The target is fumarase D from the bacterium Rouxiella, and the sequence used may be only one domain of it. Fumarases are enzymes that interconvert fumarate and malate.

Target sequence: MSYEEPNALYAEACKLIGDTAFHFAVMGKETNKSEIADFLKSTLREKKESQQSVEKSLLYAIKLLEESFDNESKESKSAFEDKACQKK

The binding site lies mostly on helices. It offers greasy side chains (Leu16, Phe22, Val26, Met27, Phe39, Leu40, Leu58), the aromatic but polar His23, and charged residues of both signs, including Lys15, Asp19 and Lys47. Gln52 and Glu55 sit in loops at its edge.

The binder is a nanobody, a single antibody domain that reaches its target mainly through three loops, CDR1 to CDR3. Residues are numbered straight along the chain, not by an antibody scheme.

Starting design: EVQLVESGGGLVQPGGSLRLSCAASGGTSGIGNIGWFRQAPGKEREFVAAIWRVFGDTAYADSVKGRFTISADNSKNTAYLQMNSLKPEDTAVYYCAKVDGGTPDDWGQGTLVTVSS

Modelled complex:
């Protein structure tokens, strides 16, 4: 019920997903949820290895993408079709 | 509202170098995510380089890899494009744009680079 509480964080996470899609497009890479998630996870690892601060939006973007994978059960597939983030 | 102003264009001989600047005013702190694009006469605007703050990463068009370097100085709200080993094919009007969220916008007015012997 509370998915609307962090609207600003959700919007920033969707921007990061769009940033990744653009990055992939200019590099000629295929764009799909799995590749976007892998890129964001590698970004997180690099920031932690470099002792840099990690944006909350980066963590949330990864969470959103991982939740869509976990929801591929029969029940989750129905909800996924209705509520998937529109970002590429 | 962010406004971007490009500078640093000019006439240079093949093999020469130029540094372009993209200065931002207004908006939130920092320069954000910036892309450089160029448009030669009679051609469509094409991607040159981009820099992403969160990713700590850059991307370059194949035609400029190894010759151009994009960077940013957040204290000055400015992004830079260092162009080395310039070729006549690099002649174009160069534009910077905000690329936050994956859609270029807030375009500058452009700065002309001419590479000619």
């Amino acid at each position: 019920m509370s998915y609307e509480e962090p609207n600003a964080l959700y919007a920033e996470a969707c921007k990061l997903i769009g940033d990744t899609a653009f990055h992939f497009a200019v590099m000629g890479k295929e764009t799909n949820k799995s590749e976007i998630a892998d890129f964001l996870k590698s970004t997180l690892r690099e920031k932690k290895e470099s002792q840099q601060s990690v944006e909350k939006s980066l963590l949330y973007a990864i969470k959103l993408l991982e939740e869509s994978f976990d929801n591929e059960s029969k029940e989750s597939k129905s909800a996924f079709e209705d509520k998937a983030c529109q970002k590429k | 509202e962010v406004q971007l102003v490009e500078s640093g264009g000019g006439l240079v001989q093949p093999g020469g170098s130029l540094r372009l600047s993209c200065a931002a005013s207004g908006g939130t702190s920092g320069i954000g995510n910036i892309g450089w694009f160029r448009q030669a006469p009679g051609k469509e605007r094409e991607f040159v380089a981009a820099i992403w703050r969160v990713f700590g990463d850059t991307a370059y068009a194949d035609s400029v890899k190894g010759r151009f370097t994009i960077s940013a100085d957040n204290s000055k709200n400015t992004a830079y494009l260092q162009m080395n080993s310039l070729k006549p094919e690099d002649t174009a009007v160069y534009y910077c744009a905000k690329v936050d969220g994956g859609t270029p916008d807030d375009w500058g007015q452009g700065t002309l680079v001419t590479v000619s012997s």

At the start, CDR2 supplies much of the contact through Trp52, Val54, Phe55 and Ala59. CDR3 adds Val99, Gly101, Gly102 and Pro104, while Asn33 in CDR1 hydrogen-bonds to target Asp19 and framework Phe47 packs on target Val26. Every structure below, and every gain, loss or tie, is a computer estimate, not a measurement; whether any of these designs really binds is unknown. Each candidate is compared with the incumbent, the best design so far.

What happens if the binder swaps a large aromatic ring for a small polar group, and a negative charge for a positive one? The first candidate is W52N + D100K. Trp52, in CDR2, packs on target Asp19, Phe22 and His23; Asp100, in CDR3, makes only slight contact with target Asp19.

Prediction: the pair is predicted to destabilize the complex, so the starting design remains the incumbent. Neither new side chain can be placed reliably. Asparagine has no aromatic surface to offer Phe22 and His23, which may be part of the reason, but the two substitutions are not separated.

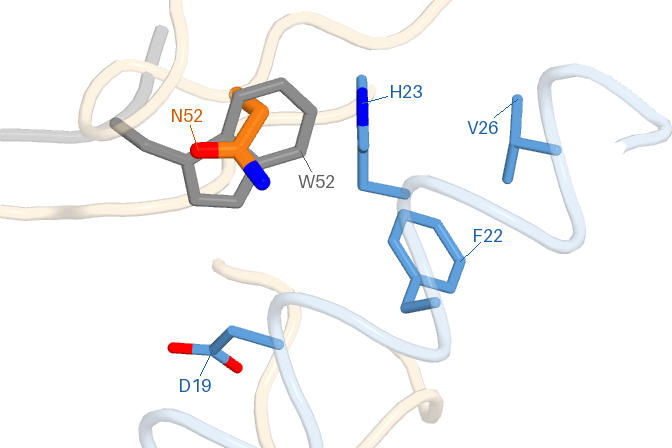
W52N in close-up, with the old side chain in gray, the new one in orange and target residues Asp19, Phe22, His23 and Val26 in blue. The close-ups each come from a single predicted structure, whose polar contacts are dashed; the text goes by what most predictions agree on, which may be fewer bonds.

Can a glycine in the middle of CDR3 take a side chain? This candidate is R53K + G102N. Arg53, in CDR2, has no lasting contact with the target, whereas the backbone of Gly102 hydrogen-bonds to target Asp19.

Prediction: this candidate, too, is predicted to destabilize the complex, and the incumbent stays. The model gives no dependable position for either new residue. R53K keeps the positive charge, so the added bulk at 102 is a plausible culprit, though not a proven one.

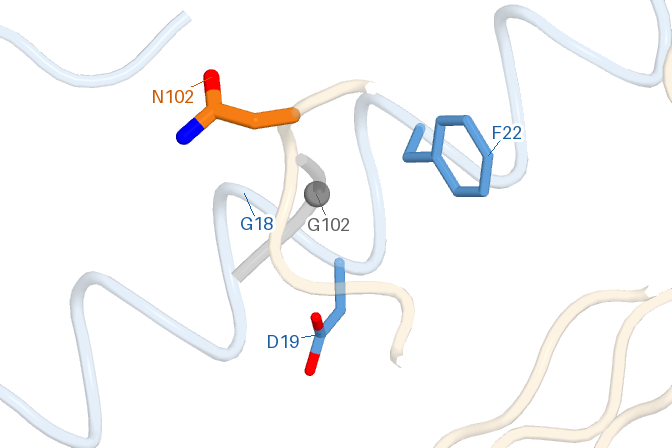
G102N, with the variant laid onto the earlier design's pose, near target residues Gly18, Asp19 and Phe22.

Would a little more side chain at two CDR2 positions fill the site better? The candidate is F55Y + A59L. The binder's Phe55 packs on target Asp19, Thr20, Phe39 and Leu40, and Ala59 packs on target Met27.

Prediction: the complex is predicted to be destabilized, and the incumbent is kept. The new contacts cannot be read with confidence. Both substitutions add size, so crowding is one possible explanation, with the blame shared between them.

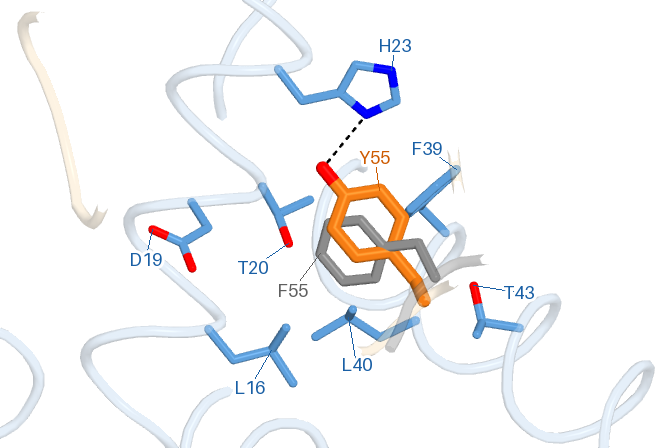
F55Y in close-up, with target residues Leu16, Asp19, Thr20, His23, Phe39, Leu40 and Thr43.

How much does Arg53 matter when it has no lasting contact? R53P tests it alone, replacing a long, charged side chain with a compact, uncharged one.

Prediction: the substitution is predicted to be neutral, neither stabilizing nor destabilizing the complex to any real degree, and it is not carried forward. Proline makes no lasting contact either, which fits the result: nothing visible is lost or gained.

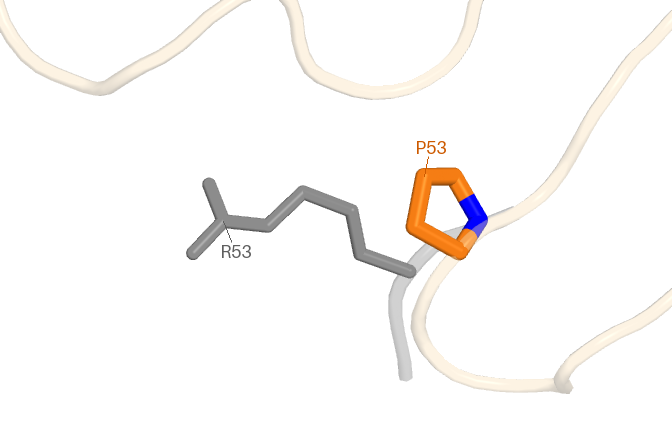
R53P in close-up, where no target residue is close enough to be drawn.

Position 52 returns, this time with another aromatic: W52Y + P104L. Trp52 still packs on target Asp19, Phe22 and His23, and Pro104, in CDR3, packs on target Phe22. Is a smaller ring with a hydroxyl a fair trade for tryptophan?

Prediction: the pair is predicted to stabilize the complex by a large margin and becomes the new incumbent. Tyr52 keeps its packing on Phe22 and His23 and adds a hydrogen bond to His23, while Leu104 still packs on Phe22. Nearby, Phe55 now reaches His23, and Asp100 packs on target Lys15 and forms a salt bridge with it. Tyrosine's mix of aromatic and polar character probably suits His23, but Leu104 may deserve some of the credit.

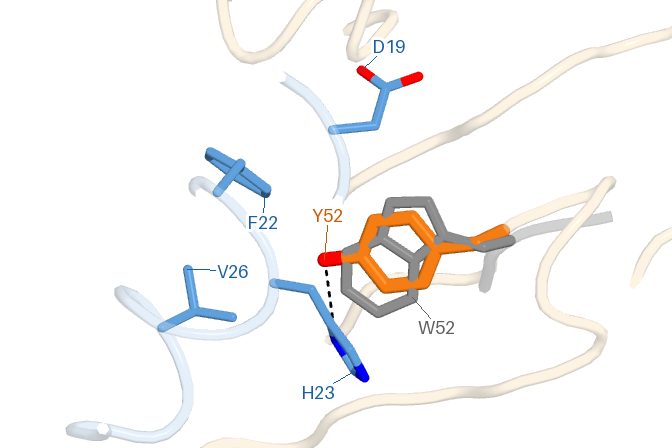
W52Y in close-up, with target residues Asp19, Phe22, His23 and Val26.

Can one hydroxyl group do useful work at the edge of CDR2? G56S gives a side chain to Gly56, which has no lasting contact with the target.

Prediction: the substitution is predicted to stabilize the complex, and it is carried forward. Ser56 hydrogen-bonds to target Glu46, the likely source of the gain. There is a cost next door: the binder's Asp57 loses a hydrogen bond to His23 and now packs on target Phe39, with its negative charge uncomfortably near that of Glu46.

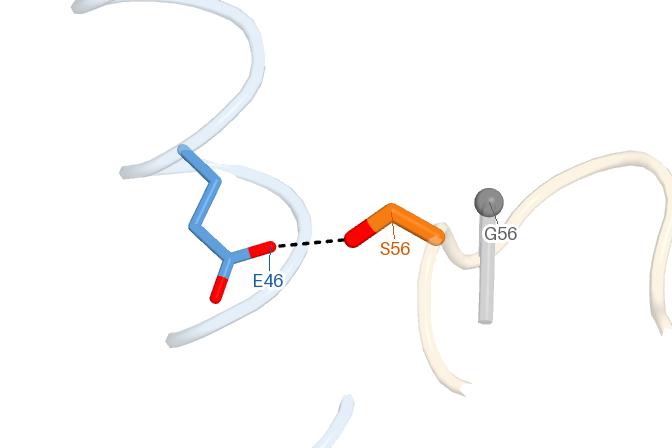
G56S in close-up, with target residue Glu46.

Is Asp100 valuable for its charge or merely for filling space? D100W poses the question cleanly, as a single substitution. In the incumbent, Asp100 both packs on target Lys15 and forms a salt bridge with it.

Prediction: the tryptophan is predicted to destabilize the complex, so the incumbent stands. Trp100 still packs on Lys15, but it has no charge with which to form the salt bridge, and that is the likeliest reason. Ser56 also loses its bond to Glu46, although Asp57 regains contact with His23.

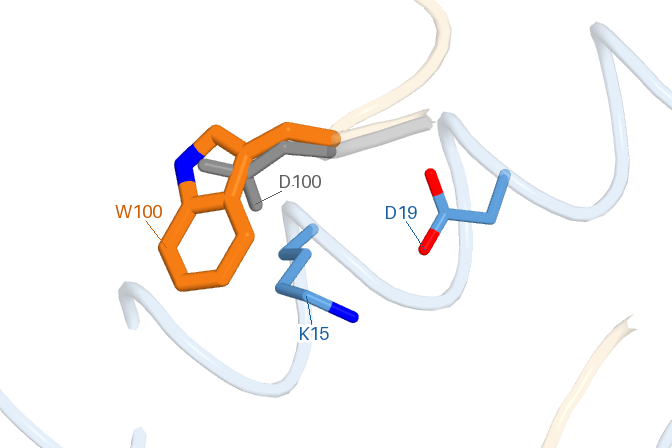
D100W in close-up, with target residues Lys15 and Asp19.

What if CDR2 becomes both bulkier and greasier? The candidate is F55W + D57I. Phe55 now packs on target Leu16, Asp19, Thr20, His23, Phe39 and Thr43, and Asp57 packs on Phe39 while sitting close to the like-charged Glu46.

Prediction: the pair is predicted to destabilize the complex strongly, and it is dropped. Trp55 touches the same residues as Phe55 did, and Ile57 still packs on Phe39. The losses are around them: Tyr52 to His23, Val54 to target Glu55, and Ser56 to Glu46. The larger ring may push its neighbours out of place, but D57I could also contribute.

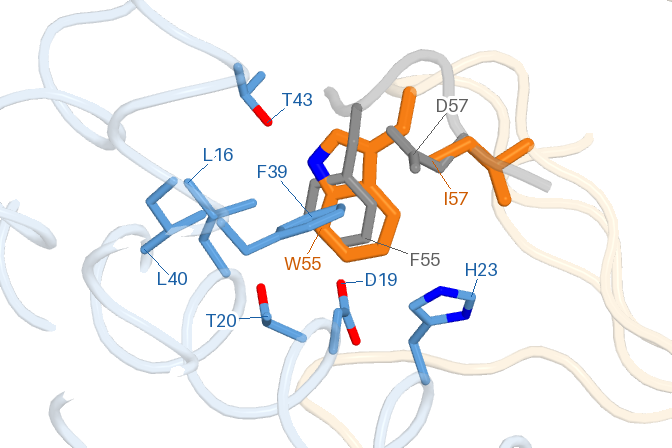
F55W and D57I in close-up, with target residues Leu16, Asp19, Thr20, His23, Phe39, Leu40 and Thr43.

Leu104 packs on target Phe22. Should an aromatic partner suit that ring even better? L104F tries it alone.

Prediction: the swap is predicted to destabilize the complex by a large margin, leaving the incumbent in place. Phe104 does pack on Phe22, so that contact cannot explain the result. Tyr52 and Ser56, however, lose their hydrogen bonds to His23 and Glu46, perhaps because the bulkier ring disturbs the arrangement around it.

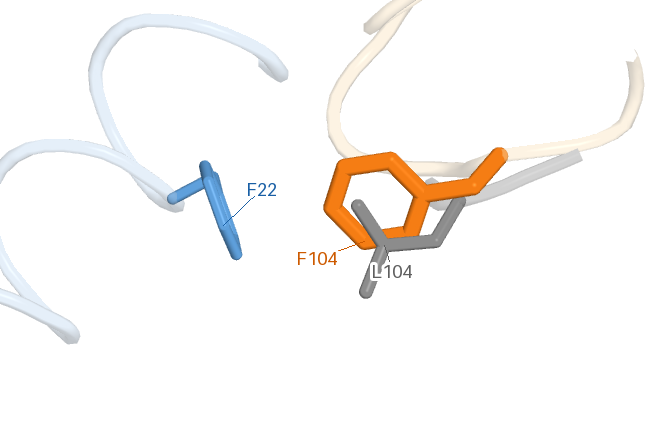
L104F in close-up, with target residue Phe22.

How much of the interface rests on Tyr52? Y52S keeps a hydroxyl but removes the ring that packs on target Phe22 and His23; Tyr52 also hydrogen-bonds to His23.

Prediction: this single substitution is predicted to destabilize the complex severely, and the incumbent stays. Serine's position is not modelled reliably. Still, the loss of the aromatic surface is the natural suspect, since a hydroxyl is present in both residues.

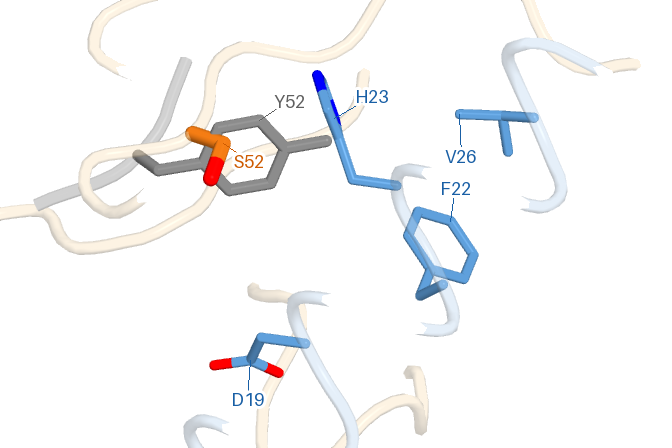
Y52S in close-up, with target residues Asp19, Phe22, His23 and Val26.

Could position 55 do with less bulk, and position 100 with a longer acid? The candidate is F55L + D100E. Phe55 packs on target Leu16, Asp19, Thr20, His23, Phe39 and Thr43, while Asp100 packs on Lys15 and pairs with its charge.

Prediction: together they are predicted to stabilize the complex, and the pair becomes the incumbent. Leu55 touches fewer residues (Leu16, Thr20, His23 and Phe39), and Glu100 keeps both the packing and the salt bridge. Binder Arg53 now forms a salt bridge with target Glu55, and Asp57 returns to His23, away from Glu46; Ser56 gives up its bond to Glu46. A smaller greasy side chain may let its neighbours settle better, but the credit is shared.

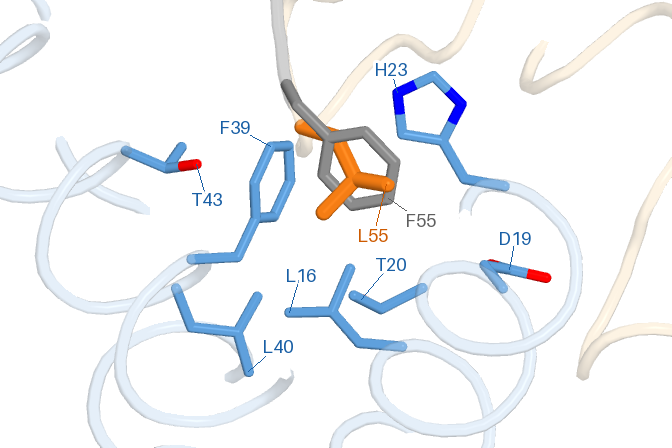
F55L in close-up, with target residues Leu16, Asp19, Thr20, His23, Phe39, Leu40 and Thr43.

Histidine has a ring and can hydrogen-bond. Can it stand in for Tyr52, while Gly102 takes on a large ring? The candidate is Y52H + G102F. Tyr52 packs on target Phe22 and His23 and bonds to His23; the backbone of Gly102 bonds to Asp19.

Prediction: the complex is predicted to be strongly destabilized, and the incumbent holds. No trustworthy contacts emerge for either residue. Bulk at the glycine is again a reasonable suspect, but how much histidine contributes remains open.

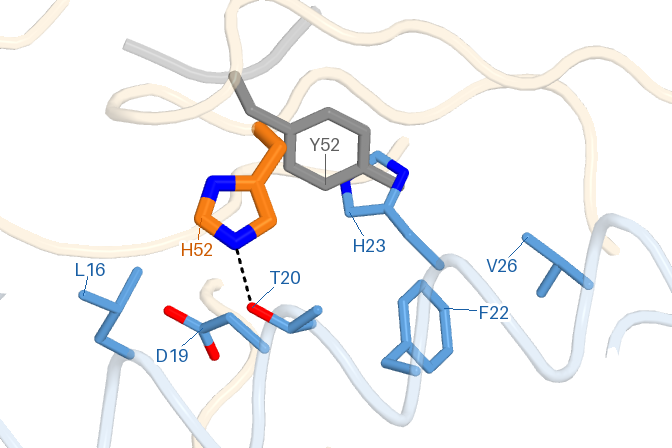
Y52H in close-up, with target residues Leu16, Asp19, Thr20, Phe22, His23 and Val26.

If the aromatic ring leaves position 52, can one at position 57 make up for it? Y52S + D57Y removes Tyr52's contacts with Phe22 and His23 and replaces Asp57, which packs on and hydrogen-bonds to His23.

Prediction: the exchange is predicted to destabilize the complex by a wide margin, so it is rejected. Tyr57 packs on His23 and Phe39, but Ser52 has no lasting contact, and the salt bridge from Arg53 to Glu55 disappears. The new ring evidently does not compensate in the model, in keeping with the poor result for Y52S alone.

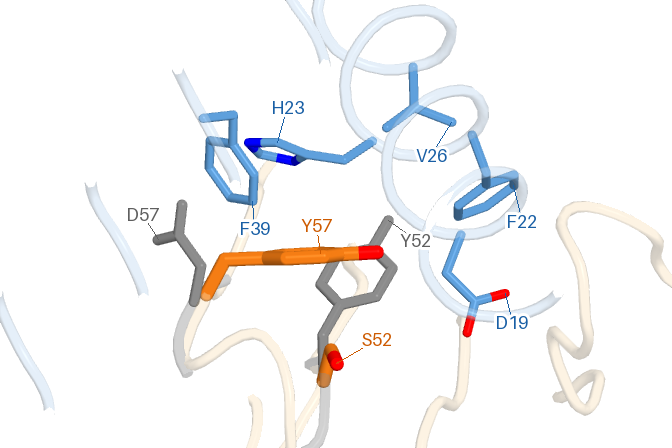
D57Y and Y52S in close-up, with target residues Asp19, Phe22, His23, Val26 and Phe39.

Do small changes in shape and polarity matter in CDR2? The candidate is V54T + A59I. Val54 packs on target Leu16 and Glu55, and its backbone hydrogen-bonds to Lys47; Ala59 packs on Met27.

Prediction: yes, and heavily: the pair is predicted to destabilize the complex by a large margin. The incumbent remains. With no reliable placement for either residue, the contacts do not say why, though isoleucine's extra bulk beside Met27 may be hard to accommodate.

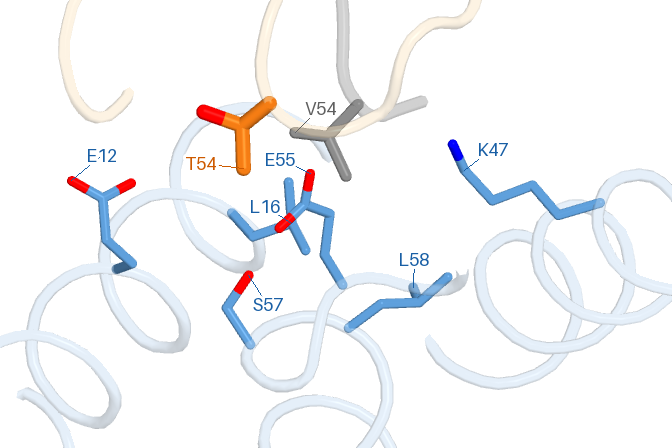
V54T in close-up, with target residues Glu12, Leu16, Lys47, Glu55, Ser57 and Leu58.

What is the hydroxyl of Tyr52 worth? Y52F removes it and leaves the ring, but V99I comes along. Tyr52 packs on Phe22 and His23 and bonds to His23; Val99, in CDR3, packs on Phe22.

Prediction: the candidate is predicted to destabilize the complex, and it goes no further. Phe52 packs on Asp19, Phe22 and His23, and Ile99 stays on Phe22, so packing survives. The missing hydrogen bond to His23 is the likeliest loss, with a possible share for V99I.

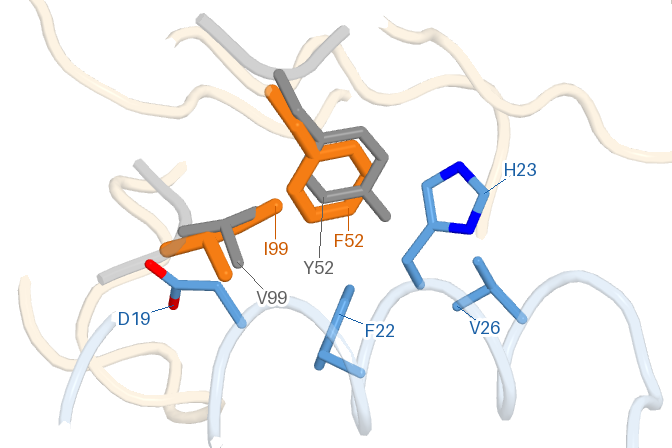
Y52F and V99I in close-up, with target residues Asp19, Phe22, His23 and Val26.

Gly102 has so far changed only in company. What does G102H do alone, at the residue whose backbone bonds to target Asp19?

Prediction: the substitution is predicted to destabilize the complex severely, and the incumbent is unchanged. His102 only grazes Gly18 and Asp19, and the backbone hydrogen bond is gone. A side chain where glycine has none probably keeps the loop from sitting as it did.

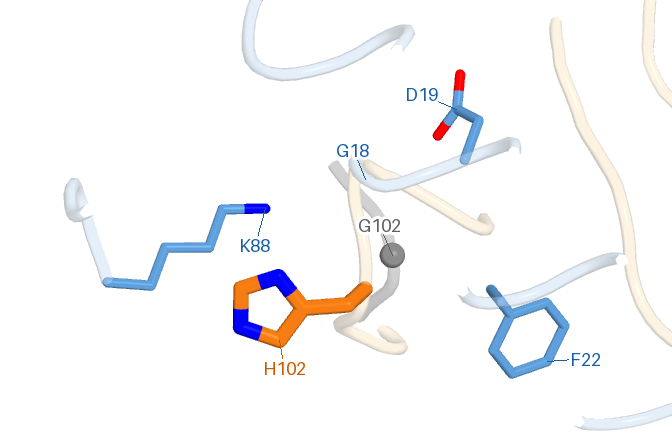
G102H in close-up, with target residues Gly18, Asp19, Phe22 and Lys88.

Can tyrosine serve at two positions at once? R53Y + L104Y replaces Arg53, now in a salt bridge with target Glu55, and Leu104, which packs on Phe22.

Prediction: the pair is predicted to destabilize the complex by a large margin and is set aside. Tyr53 makes only passing contact with Lys47 and Glu55, and, being uncharged, cannot form the salt bridge. Tyr104 still packs on Phe22, but L104F also kept that contact and fared badly, so either substitution may be at fault.

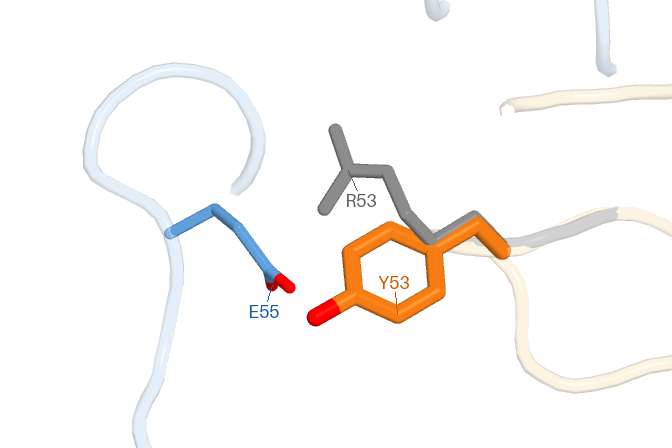
R53Y in close-up, with target residue Glu55.

Does phenylalanine deserve a second chance at position 55? L55F + V99I restores the original ring in place of Leu55, which packs on Leu16, Thr20, His23 and Phe39, and enlarges Val99, which packs on Phe22.

Prediction: the candidate is predicted to destabilize the complex, and the incumbent is retained. Phe55 gains contact with Asp19 and Thr43, and Ile99 keeps Phe22, yet Arg53 loses its salt bridge with Glu55. Greater bulk may cost more here than the added contacts return, though the two substitutions are not separated.

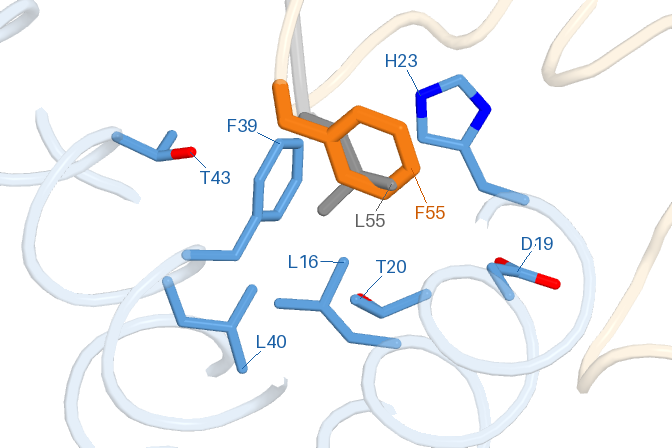
L55F in close-up, with target residues Leu16, Asp19, Thr20, His23, Phe39, Leu40 and Thr43.

The incumbent is therefore the overall best design. It differs from the start by W52Y, F55L, G56S, D100E and P104L, and is predicted to form a far more stable complex. In its modelled interface, Ser56 hydrogen-bonds to target Lys47 instead of Glu46.

Final design: EVQLVESGGGLVQPGGSLRLSCAASGGTSGIGNIGWFRQAPGKEREFVAAIYRVLSDTAYADSVKGRFTISADNSKNTAYLQMNSLKPEDTAVYYCAKVEGGTLDDWGQGTLVTVSS

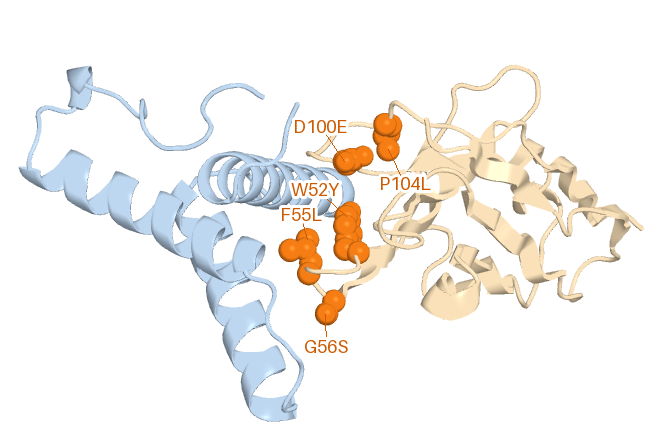
The whole final complex, with the target in pale blue, the binder in pale orange and the side chains that differ from the start as orange spheres.

What does this target want from a binder? At position 52, the predictions favor tyrosine: a ring for target Phe22 and His23, plus a hydroxyl for His23. Serine fails there even as a lone change, and phenylalanine, histidine and asparagine fail in company. At 55 they favor leucine, greasy but modest in size, over phenylalanine, tyrosine or tryptophan, although every test there was paired. At 100 they favor an acid facing Lys15; tryptophan alone keeps the packing but loses the charge pairing and does worse. Glutamate's edge over aspartate is not isolated.

Gly102 is best left as glycine, so that its backbone can reach Asp19; histidine alone is costly, and asparagine and phenylalanine also sit in losing pairs. At 104, leucine is favored over the aromatics, even though they too pack on Phe22. A small polar serine at 56 helps on its own, though its partner shifts between models. Arg53 looks dispensable at first, but later pairs with Glu55, so its value seems to depend on its surroundings.

Val54, Ala59 and Val99 are safest unchanged, a tentative lesson because their replacements were never tested alone. Above all, the predictions warn against bulk for its own sake: a larger side chain can keep its own contact while its neighbours lose theirs.